# Editing a minibinder against cyclohexadienyl dehydratase

The target is cyclohexadienyl dehydratase from Mitsuokella.

Target sequence: MGITVLRREQQTVLRVGTTGDYRPFTWLRPDGQYEGLDIEWMKRLGRDLGFRVAFVATSWPHLHEELTAGAFEAAIGGISSTRERRQTFLVSEVYRQTGKTILCRSEDAGRYRSLGGLDRPSVRVMFNPGGTNEAFVRRFLTHAAWICHEQNGEIPARIVAGEADVMMTETVEAAYHAARDPRLCAPLLTQPFTHEGFAVLLARGQNGLLRRINAYLAAHPSCVHGE

Starting binder: LADMTKFQIEEKLDELLDLAFKYRRKMDAAIRAGDRASAEFYKGKYREQMAKVLAFAAASRSPIFGFLQRKLREASEDFDRAFGKS

The predicted pose of the binder on its target:
């Protein structure tokens, strides 16, 4: 066989689904570029493991079906490692620790000091559907007034506007908003209700990538603790 | 047990709670139907499962232990409200 110059092959492109609606983890800019903590982490992972990342739009209600259908091979962006997901998909080790907490108006910070104080008919709790925020509220805040709002990114502004009293969320998102808007407060930030972990969700058949991601995480334990 | 990470602890607690909440929902449905016998049966299953939940939550120093104790008491109070204390 004639010898042609063997060129360094093009990097493999990994399609990664992300919602783009979950600050500070994943946010779709008006110009079509994704930004956020999990976006930058996934890009760094790709550089260190030798692949390019192409982000593909998805939504919380459709994430699982689109991953199953092969619209993307992996998904990231504030995705909790749950038993249900581990039963259906490949799920990496945790790359970011978080936990369930609330965001409320600063004037109400003293009012919401415990789950018992939240679990009352007079408390309007807003949350996005299809994920662990909804599951937490339905499981534990059974006496509160539930307000389901599909656009997670709008909820902090709606709390400020008085359309609800608390947002059910997790520590990193709550801290993000409380630091940037003095009208918002995360009064229970240091005592989250749960210990949760975000992980990379992978289509079945991606066992090789799973092993590489988990080896990477083992070599970089600071990722799990947020720096 | 002693070697569990925080995430493994939370996952185990969640697993134990899933079954407890399944029984709780069945108890509530029986209460709505006025079916004392079924409500009492599922109250017993719920109590038994919550004992496991609370033992694990205590051993792991779960931040929601006290709240879970409250939820268990609420179940008994709801039953008594619906059917009267015997």
């Amino acid at each position: 066989m004639g010898i042609t110059v063997l060129r360094r092959e093009q990097q493999t492109v990994l399609r990664v689904g992300t919602t783009g609606d979950y600050r500070p983890f994943t946010w779709l800019r008006p110009d079509g570029q994704y930004e956020g903590l999990d976006i930058e982490w996934m890009k760094r992972l790709g550089r260190d493991l030798g692949f390019r990342v192409a982000f593909v739009a998805t939504s919380w209600p459709h994430l699982h079906e689109e991953l199953t259908a092969g619209a993307f091979e992996a998904a990231i962006g504030g995705i909790s490692s749950t038993r249900e997901r581990r039963q259906t998909f490949l799920v990496s080790e945790v790359y970011r620790q978080t936990g369930k907490t609330i965001l409320c108006r600063s004037e109400d910070a003293g009012r919401y000091r415990s789950l018992g104080g939240l679990d009352r008919p007079s408390v309007r709790v807003m949350f996005n559907p299809g994920g662990t925020n909804e599951a937490f509220v339905r499981r534990f805040l059974t006496h509160a007034a539930w307000i389901c709002h599909e656009q997670n990114g709008e909820i902090p502004a709606r709390i400020v506007a008085g359309e609800a009293d608390v947002m059910m969320t997790e520590t990193v998102e709550a801290a993000y908003h409380a630091a940037r808007d003095p009208r918002l407060c995360a009064p229970l930030l240091t005592q989250p209700f749960t210990h949760e972990g975000f992980a990379v969700l992978l289509a079945r058949g991606q066992n090789g990538l799973l092993r590489r991601i988990n080896a990477y995480l083992a070599a970089h334990p600071s990722c799990v603790h947020g720096e | 047990l002693a070697d569990m990470t925080k995430f493994q602890i939370e996952e185990k607690l969640d697993e134990l709670l899933d079954l407890a909440f399944k029984y709780r929902r069945k108890m509530d449905a029986a209460i709505r139907a006025g079916d004392r016998a079924s409500a009492e049966f599922y109250k017993g299953k719920y109590r038994e499962q919550m004992a496991k939940v609370l033992a694990f939550a205590a051993a792991s120093r779960s931040p929601i232990f006290g709240f879970l104790q409250r939820k268990l008491r609420e179940a008994s109070e709801d039953f008594d409200r619906a059917f009267g204390k015997s």

Every structure and binding outcome here comes from computational prediction, and none has been measured.

## Step 1: Leu17Met + Asp18Glu

Is Leu17Met + Asp18Glu a good idea or a bad idea for binding?

Prediction: A bad idea; computed binding drops.

In the starting design, our first baseline, both residues sit on the binder's first helix. Leu17 rests against target Phe140, and Asp18 forms salt bridges with target Arg83 and Arg139. The variant cannot be placed reliably. Longer side chains may fit poorly here, but neither edit can be blamed alone.

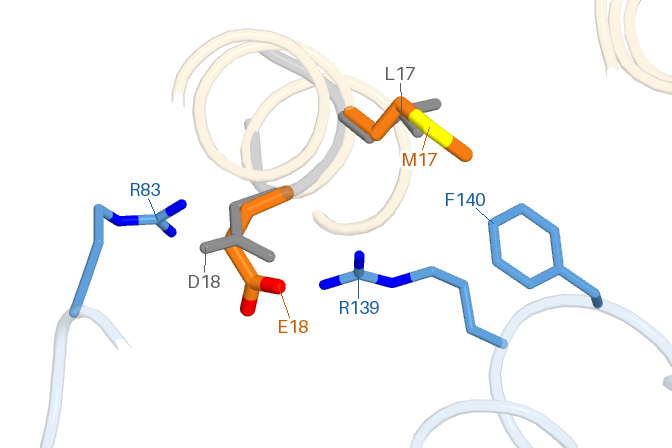
Leu17Met + Asp18Glu overlaid on the baseline pose, with old side chains gray, new ones orange, and target Arg83, Arg139 and Phe140 blue. The close-ups each come from a single predicted structure, whose polar contacts are dashed; the text follows the consensus of the predictions, so the two can differ.

## Step 2: Phe7Glu

Could Phe7Glu cost the binder some of its grip on the target?

Prediction: Yes, the modelled grip loosens.

From the first helix, Phe7 lies against target Val94, Gln97, His195, Glu196 and Gly197. Glutamate yields no dependable pose, plausibly because it removes the ring and brings negative charge near target Glu196.

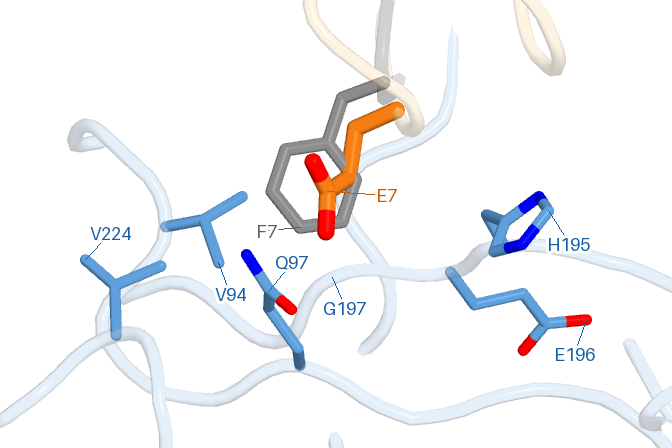
Phe7Glu overlaid on the baseline pose near target Val94, Gln97, His195 and Glu196.

## Step 3: Ile64Arg + Phe67Val

How does Ile64Arg + Phe67Val change binding?

Prediction: It erodes the expected binding.

These third-helix residues share a hydrophobic patch around target Leu115 and Phe140, with Ile64 also reaching target Phe193. The variant's placement is uncertain, but adding charge and shrinking a side chain probably cover that patch poorly.

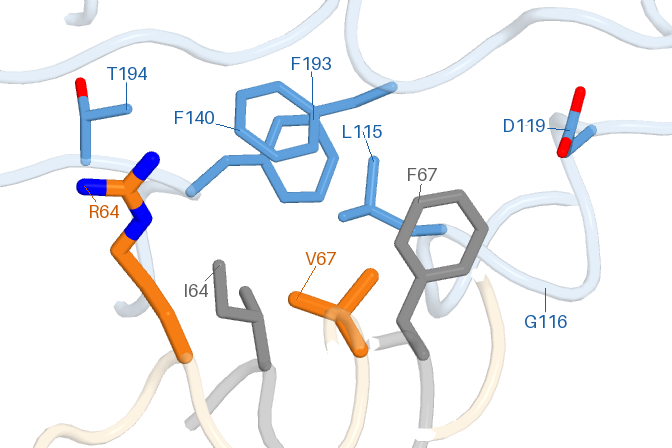
Ile64Arg + Phe67Val with target Leu115, Asp119, Phe140 and Phe193.

## Step 4: Glu10Arg + Phe67Ser + Glu74Gly

Glu10Arg + Phe67Ser + Glu74Gly: good idea or bad?

Prediction: Bad; predicted affinity falls.

Glu10, on the first helix, touches target Thr194 and hydrogen-bonds to target His195. Glu74, on the third, sits near the like-charged target Asp119. No clear pose emerges. Any relief from removing that repulsion may be outweighed by reversing the charge at position 10, losing the Phe67 ring or putting flexible glycine in a helix.

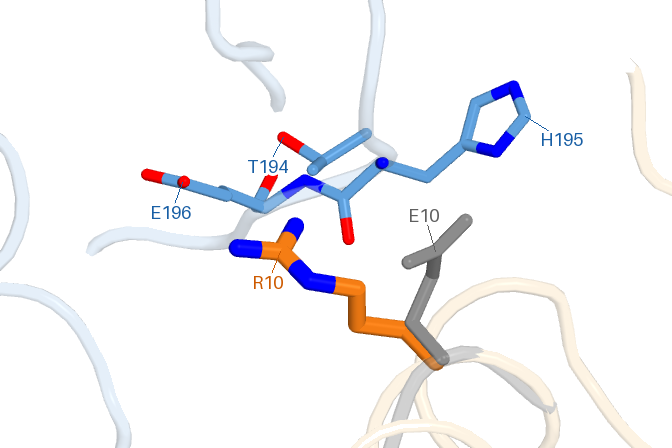
Glu10Arg overlaid on the baseline pose near target Thr194, His195 and Glu196.

## Step 5: Phe21Glu + Glu74Lys

Could Phe21Glu + Glu74Lys weaken the binder's hold?

Prediction: Yes, the computed hold weakens.

Phe21, on the first helix, leans on target Arg139 and Phe140. On paper, the new charges complement target Arg139 and Asp119, yet no trustworthy complex results. Losing nonpolar contact at position 21 may cost more than charge pairing returns.

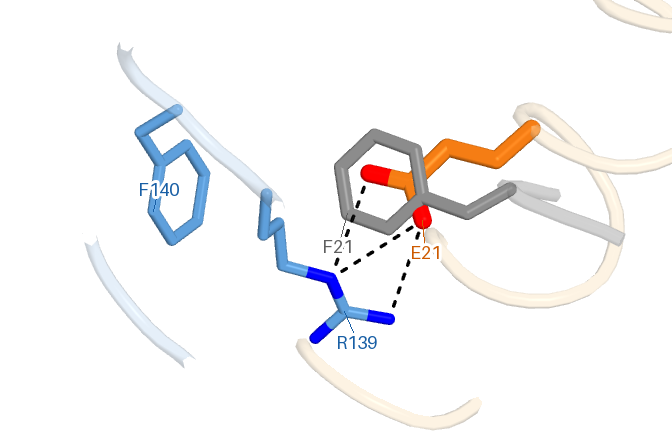
Phe21Glu with target Arg139 and Phe140.

## Step 6: Phe21Arg

What does Phe21Arg do to binding?

Prediction: It reduces modelled binding.

Arginine replaces the ring with a positive charge near target Arg139, and the pose is again unresolved. Together with step 5, this suggests that position 21 prefers a nonpolar side chain to either charge.

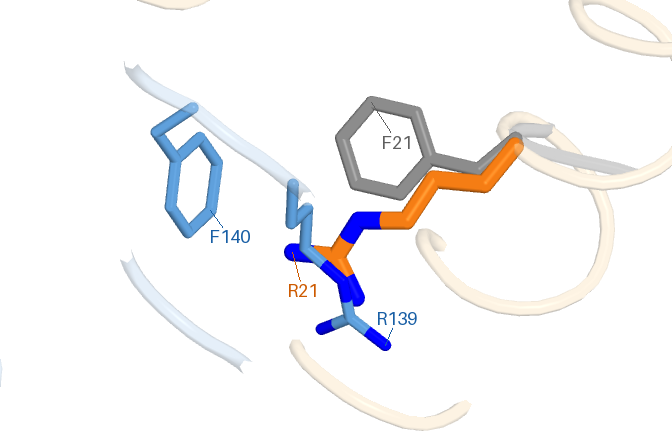
Phe21Arg overlaid on the baseline pose beside target Arg139 and Phe140.

## Step 7: Glu11Arg

Is Glu11Arg a good move or a bad one?

Prediction: A bad one; expected binding declines.

Glu11, on the first helix, contacts target Arg83 and forms a salt bridge with target Arg86. The new contacts cannot be read reliably, but those arginines would likely repel another positive side chain.

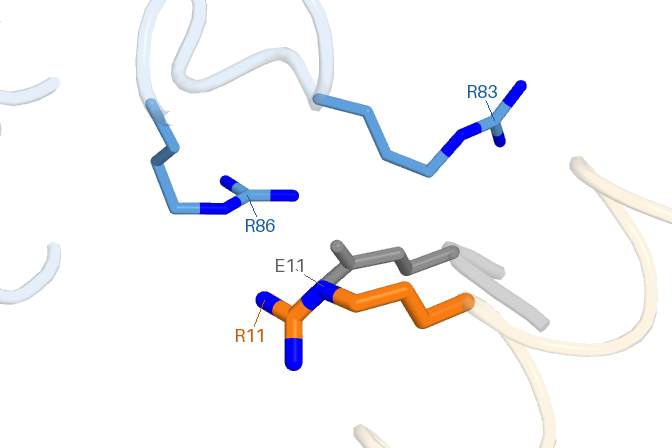
Glu11Arg overlaid on the baseline pose beside target Arg83 and Arg86.

## Step 8: Glu11Asp

Could Glu11Asp cost the binder some grip?

Prediction: No, the predicted grip tightens greatly.

Aspartate keeps the negative charge on a side chain one carbon shorter. It still touches target Arg83 and pairs with target Arg86, while binder Glu10 loses its packing against target His195. These contacts do not explain so large a gain, though a less flexible acid may be easier to hold in place. Glu11Asp enters the baseline.

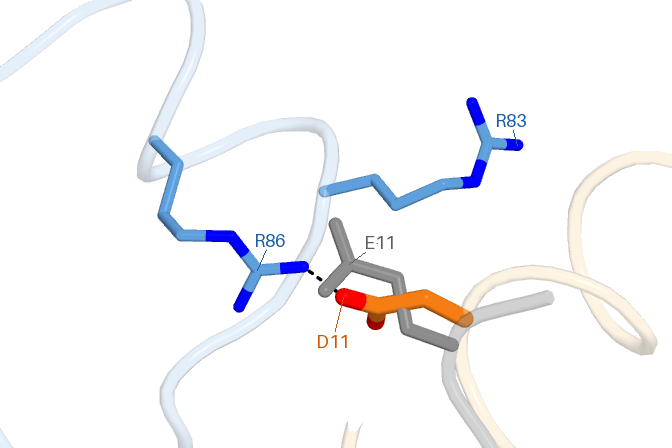
Glu11Asp with target Arg83 and Arg86.

## Step 9: Asp18Glu + Pro63Val

How does Asp18Glu + Pro63Val affect binding?

Prediction: It sharply erodes computed binding.

Asp18 bridges target Arg83 and Arg139, while Pro63, in a binder loop, only grazes target Pro192 and Phe193. The variant finds no convincing pose. As in step 1, the longer acid is a suspect, but losing proline's rigidity could also matter.

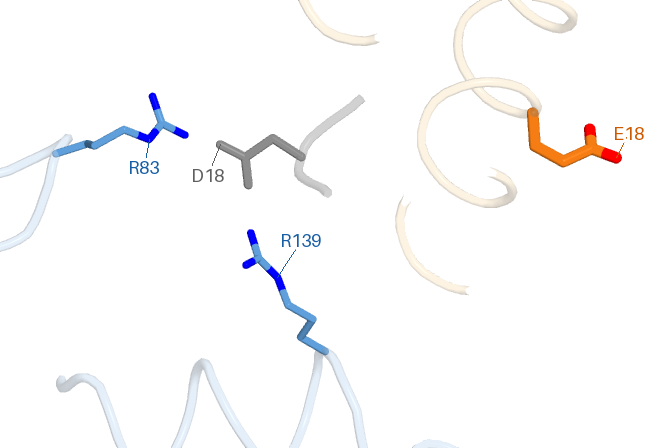
Asp18Glu overlaid on the baseline pose near target Arg83 and Arg139.

## Step 10: Lys71Glu

Lys71Glu: good idea or bad idea?

Prediction: Bad idea; modelled binding drops steeply.

From the third helix, Lys71 forms a salt bridge with target Asp119 and hydrogen-bonds to the target's Thr142 and Phe140 backbone. Glutamate cannot donate those bonds and would face a like charge, which probably explains why no reliable pose remains.

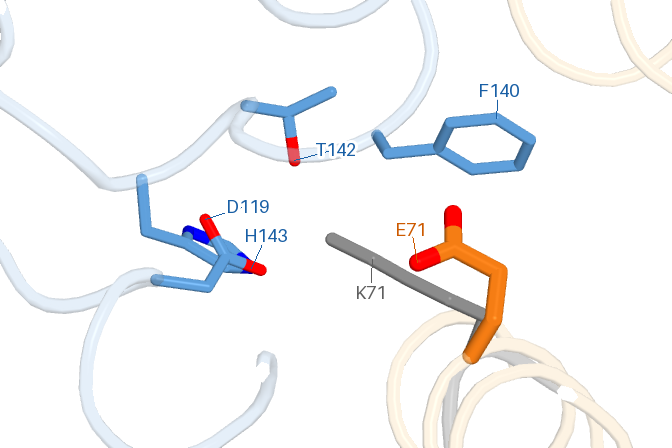
Lys71Glu overlaid on the baseline pose near target Asp119, Phe140, Thr142 and His143.

## Step 11: Asp11Thr + Glu15Asp + Phe67Leu

Might Asp11Thr + Glu15Asp + Phe67Leu loosen the binder's grip?

Prediction: Yes, the expected grip is far looser.

Threonine removes the charge that pairs with target Arg86. Glu15Asp shortens a first-helix side chain touching target Arg83, and leucine replaces the ring against target Leu115 and Phe140. With the pose in doubt, any of these could contribute.

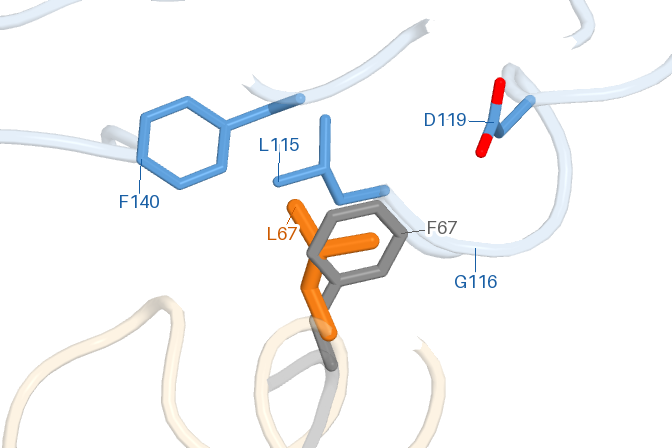
Phe67Leu with target Leu115, Gly116, Asp119 and Phe140.

## Step 12: Phe21Leu + Ile64Met + Arg70Lys

How does Phe21Leu + Ile64Met + Arg70Lys change binding?

Prediction: It boosts predicted binding.

Leu21 keeps the contact with target Arg139 but gives up target Phe140. Met64, like isoleucine, meets target Leu115, Phe140 and Phe193. On the third helix, Arg70 brushes target Gly116 and Gly117, whereas Lys70 makes no lasting contact. Binder Asp14 also gains a backbone hydrogen bond with target Arg139. Flexible methionine may settle better into the patch, but no edit can be credited alone. All three join the baseline.

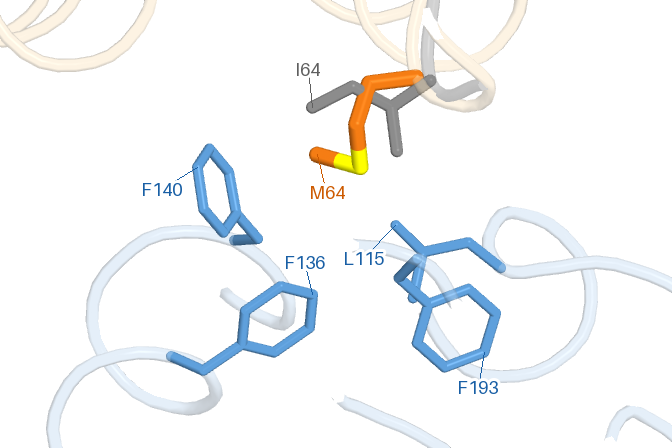
Ile64Met with target Leu115, Phe136, Phe140 and Phe193.

## Step 13: Glu10His + Asp14Tyr + Phe67Leu

Is Glu10His + Asp14Tyr + Phe67Leu good or bad for binding?

Prediction: Bad; computed affinity plunges.

In the baseline, Glu10 hydrogen-bonds to the target's His195 backbone, first-helix Asp14 pairs with target Arg83 and Arg139, and Phe67 covers target Leu115, Gly116 and Phe140. The variant has no well-defined placement. Trading acids for rings while trimming position 67 may disturb all these areas.

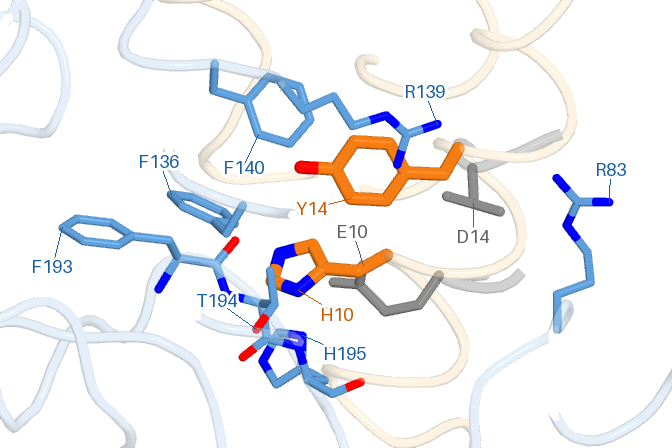
Glu10His + Asp14Tyr overlaid on the baseline pose near target Arg83, Arg139, Thr194 and His195.

## Step 14: Asp14Tyr + Phe67Trp

Could Asp14Tyr + Phe67Trp cost the binder some of its hold?

Prediction: Yes, the modelled hold weakens greatly.

Tyr14 lies against target Arg139 and Phe140 but lacks aspartate's salt bridges. Trp67 keeps phenylalanine's partners, adds target Asp119 and hydrogen-bonds to the target's Phe140 backbone, a bond that binder Lys71 loses. Target Arg83 switches its salt bridge from binder Asp18 to binder Glu15. The larger rings seem to add contact at the expense of more useful polar interactions.

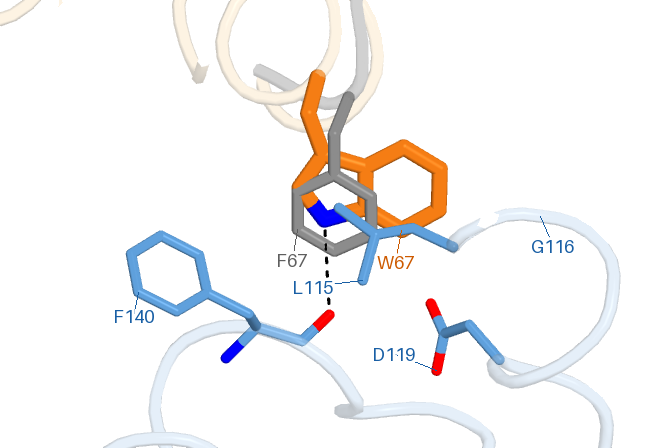
Phe67Trp with target Leu115, Gly116, Asp119 and Phe140.

## Step 15: Lys6Leu + Glu10Gln

What does Lys6Leu + Glu10Gln do to binding?

Prediction: It strengthens the expected binding.

Leu6, on the first helix, touches target His195 as lysine does. Gln10 retains the contacts with target Thr194 and His195, including the hydrogen bond to the latter's backbone. Meanwhile binder Phe7 loses target Gln97 and His195, and binder Asp14 loses its salt bridge with target Arg83. The contacts do not account for the gain, though neutral side chains may suit this loop. Both edits carry forward.

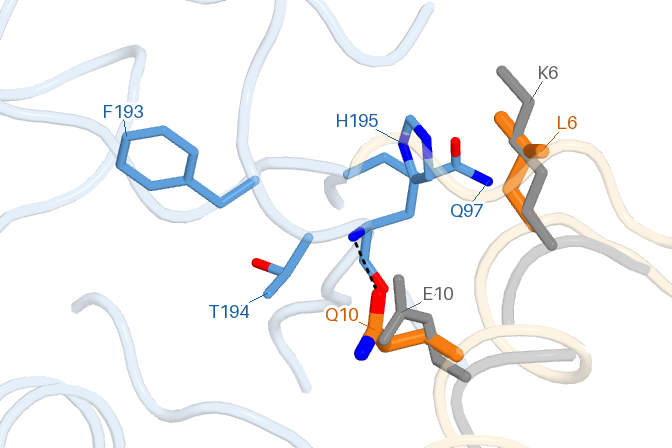
Lys6Leu + Glu10Gln with target Gln97, Phe193, Thr194 and His195.

## Step 16: Phe7Tyr

Phe7Tyr: good idea or bad idea?

Prediction: Neither, really. Predicted binding holds about steady.

Phe7 now sits against target Ser81, Val94 and Glu196, and tyrosine keeps all but Ser81. The ring appears to do the work, with no evident benefit from the hydroxyl. The baseline keeps Phe7.

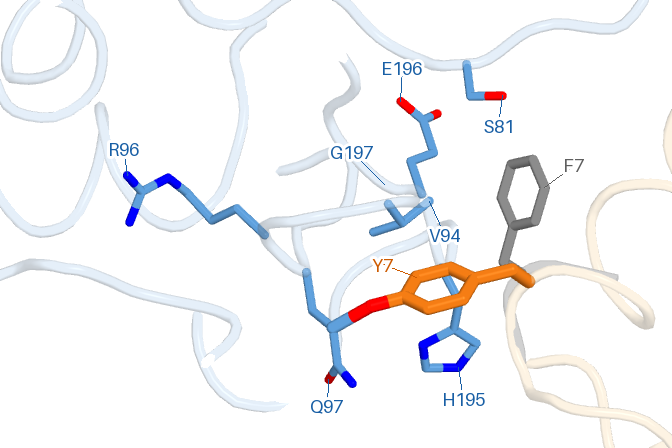
Phe7Tyr with target Ser81, Val94 and Glu196.

## What this target wants from a binder

The best design overall comes from step 15 and carries Lys6Leu + Glu10Gln + Glu11Asp + Phe21Leu + Ile64Met + Arg70Lys. It is predicted to bind far better than the start, with a confidently modelled interface.

Final binder: LADMTLFQIQDKLDELLDLALKYRRKMDAAIRAGDRASAEFYKGKYREQMAKVLAFAAASRSPMFGFLQKKLREASEDFDRAFGKS

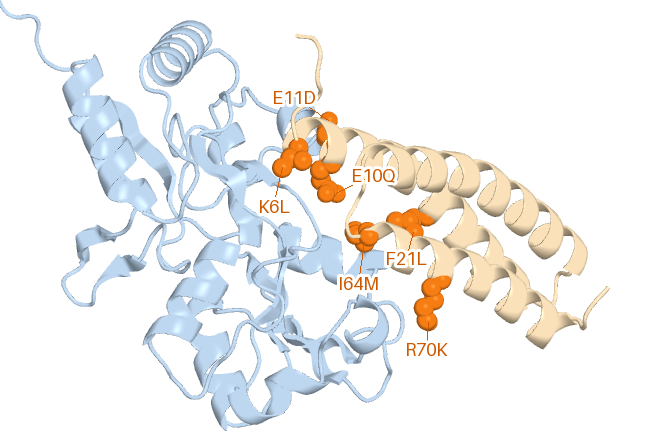
The whole final complex, with the target pale blue, the binder pale orange and side chains that differ from the start as orange spheres.

The predictions favor nonpolar cover for the target's patch around Leu115 and Phe140, supplied by binder Leu17, Met64 and Phe67, with Leu21 against neighboring target Arg139. Every variant replacing Phe67 fares worse, though each carries other edits too.

They also favor matched charges: short acids at binder position 11, facing target Arg86, and position 18, facing target Arg83 and Arg139, plus lysine at 71 for target Asp119 and the nearby hydrogen bonds. Around target Val94 and His195, the preferred combination is an aromatic ring at binder position 7, leucine at 6 and glutamine at 10.

The clearest things to avoid are charge reversals at binder positions 11 and 71, an acid at 7 and a charge at 21. Combined edits also caution against arginine at 64 and tyrosine at 14.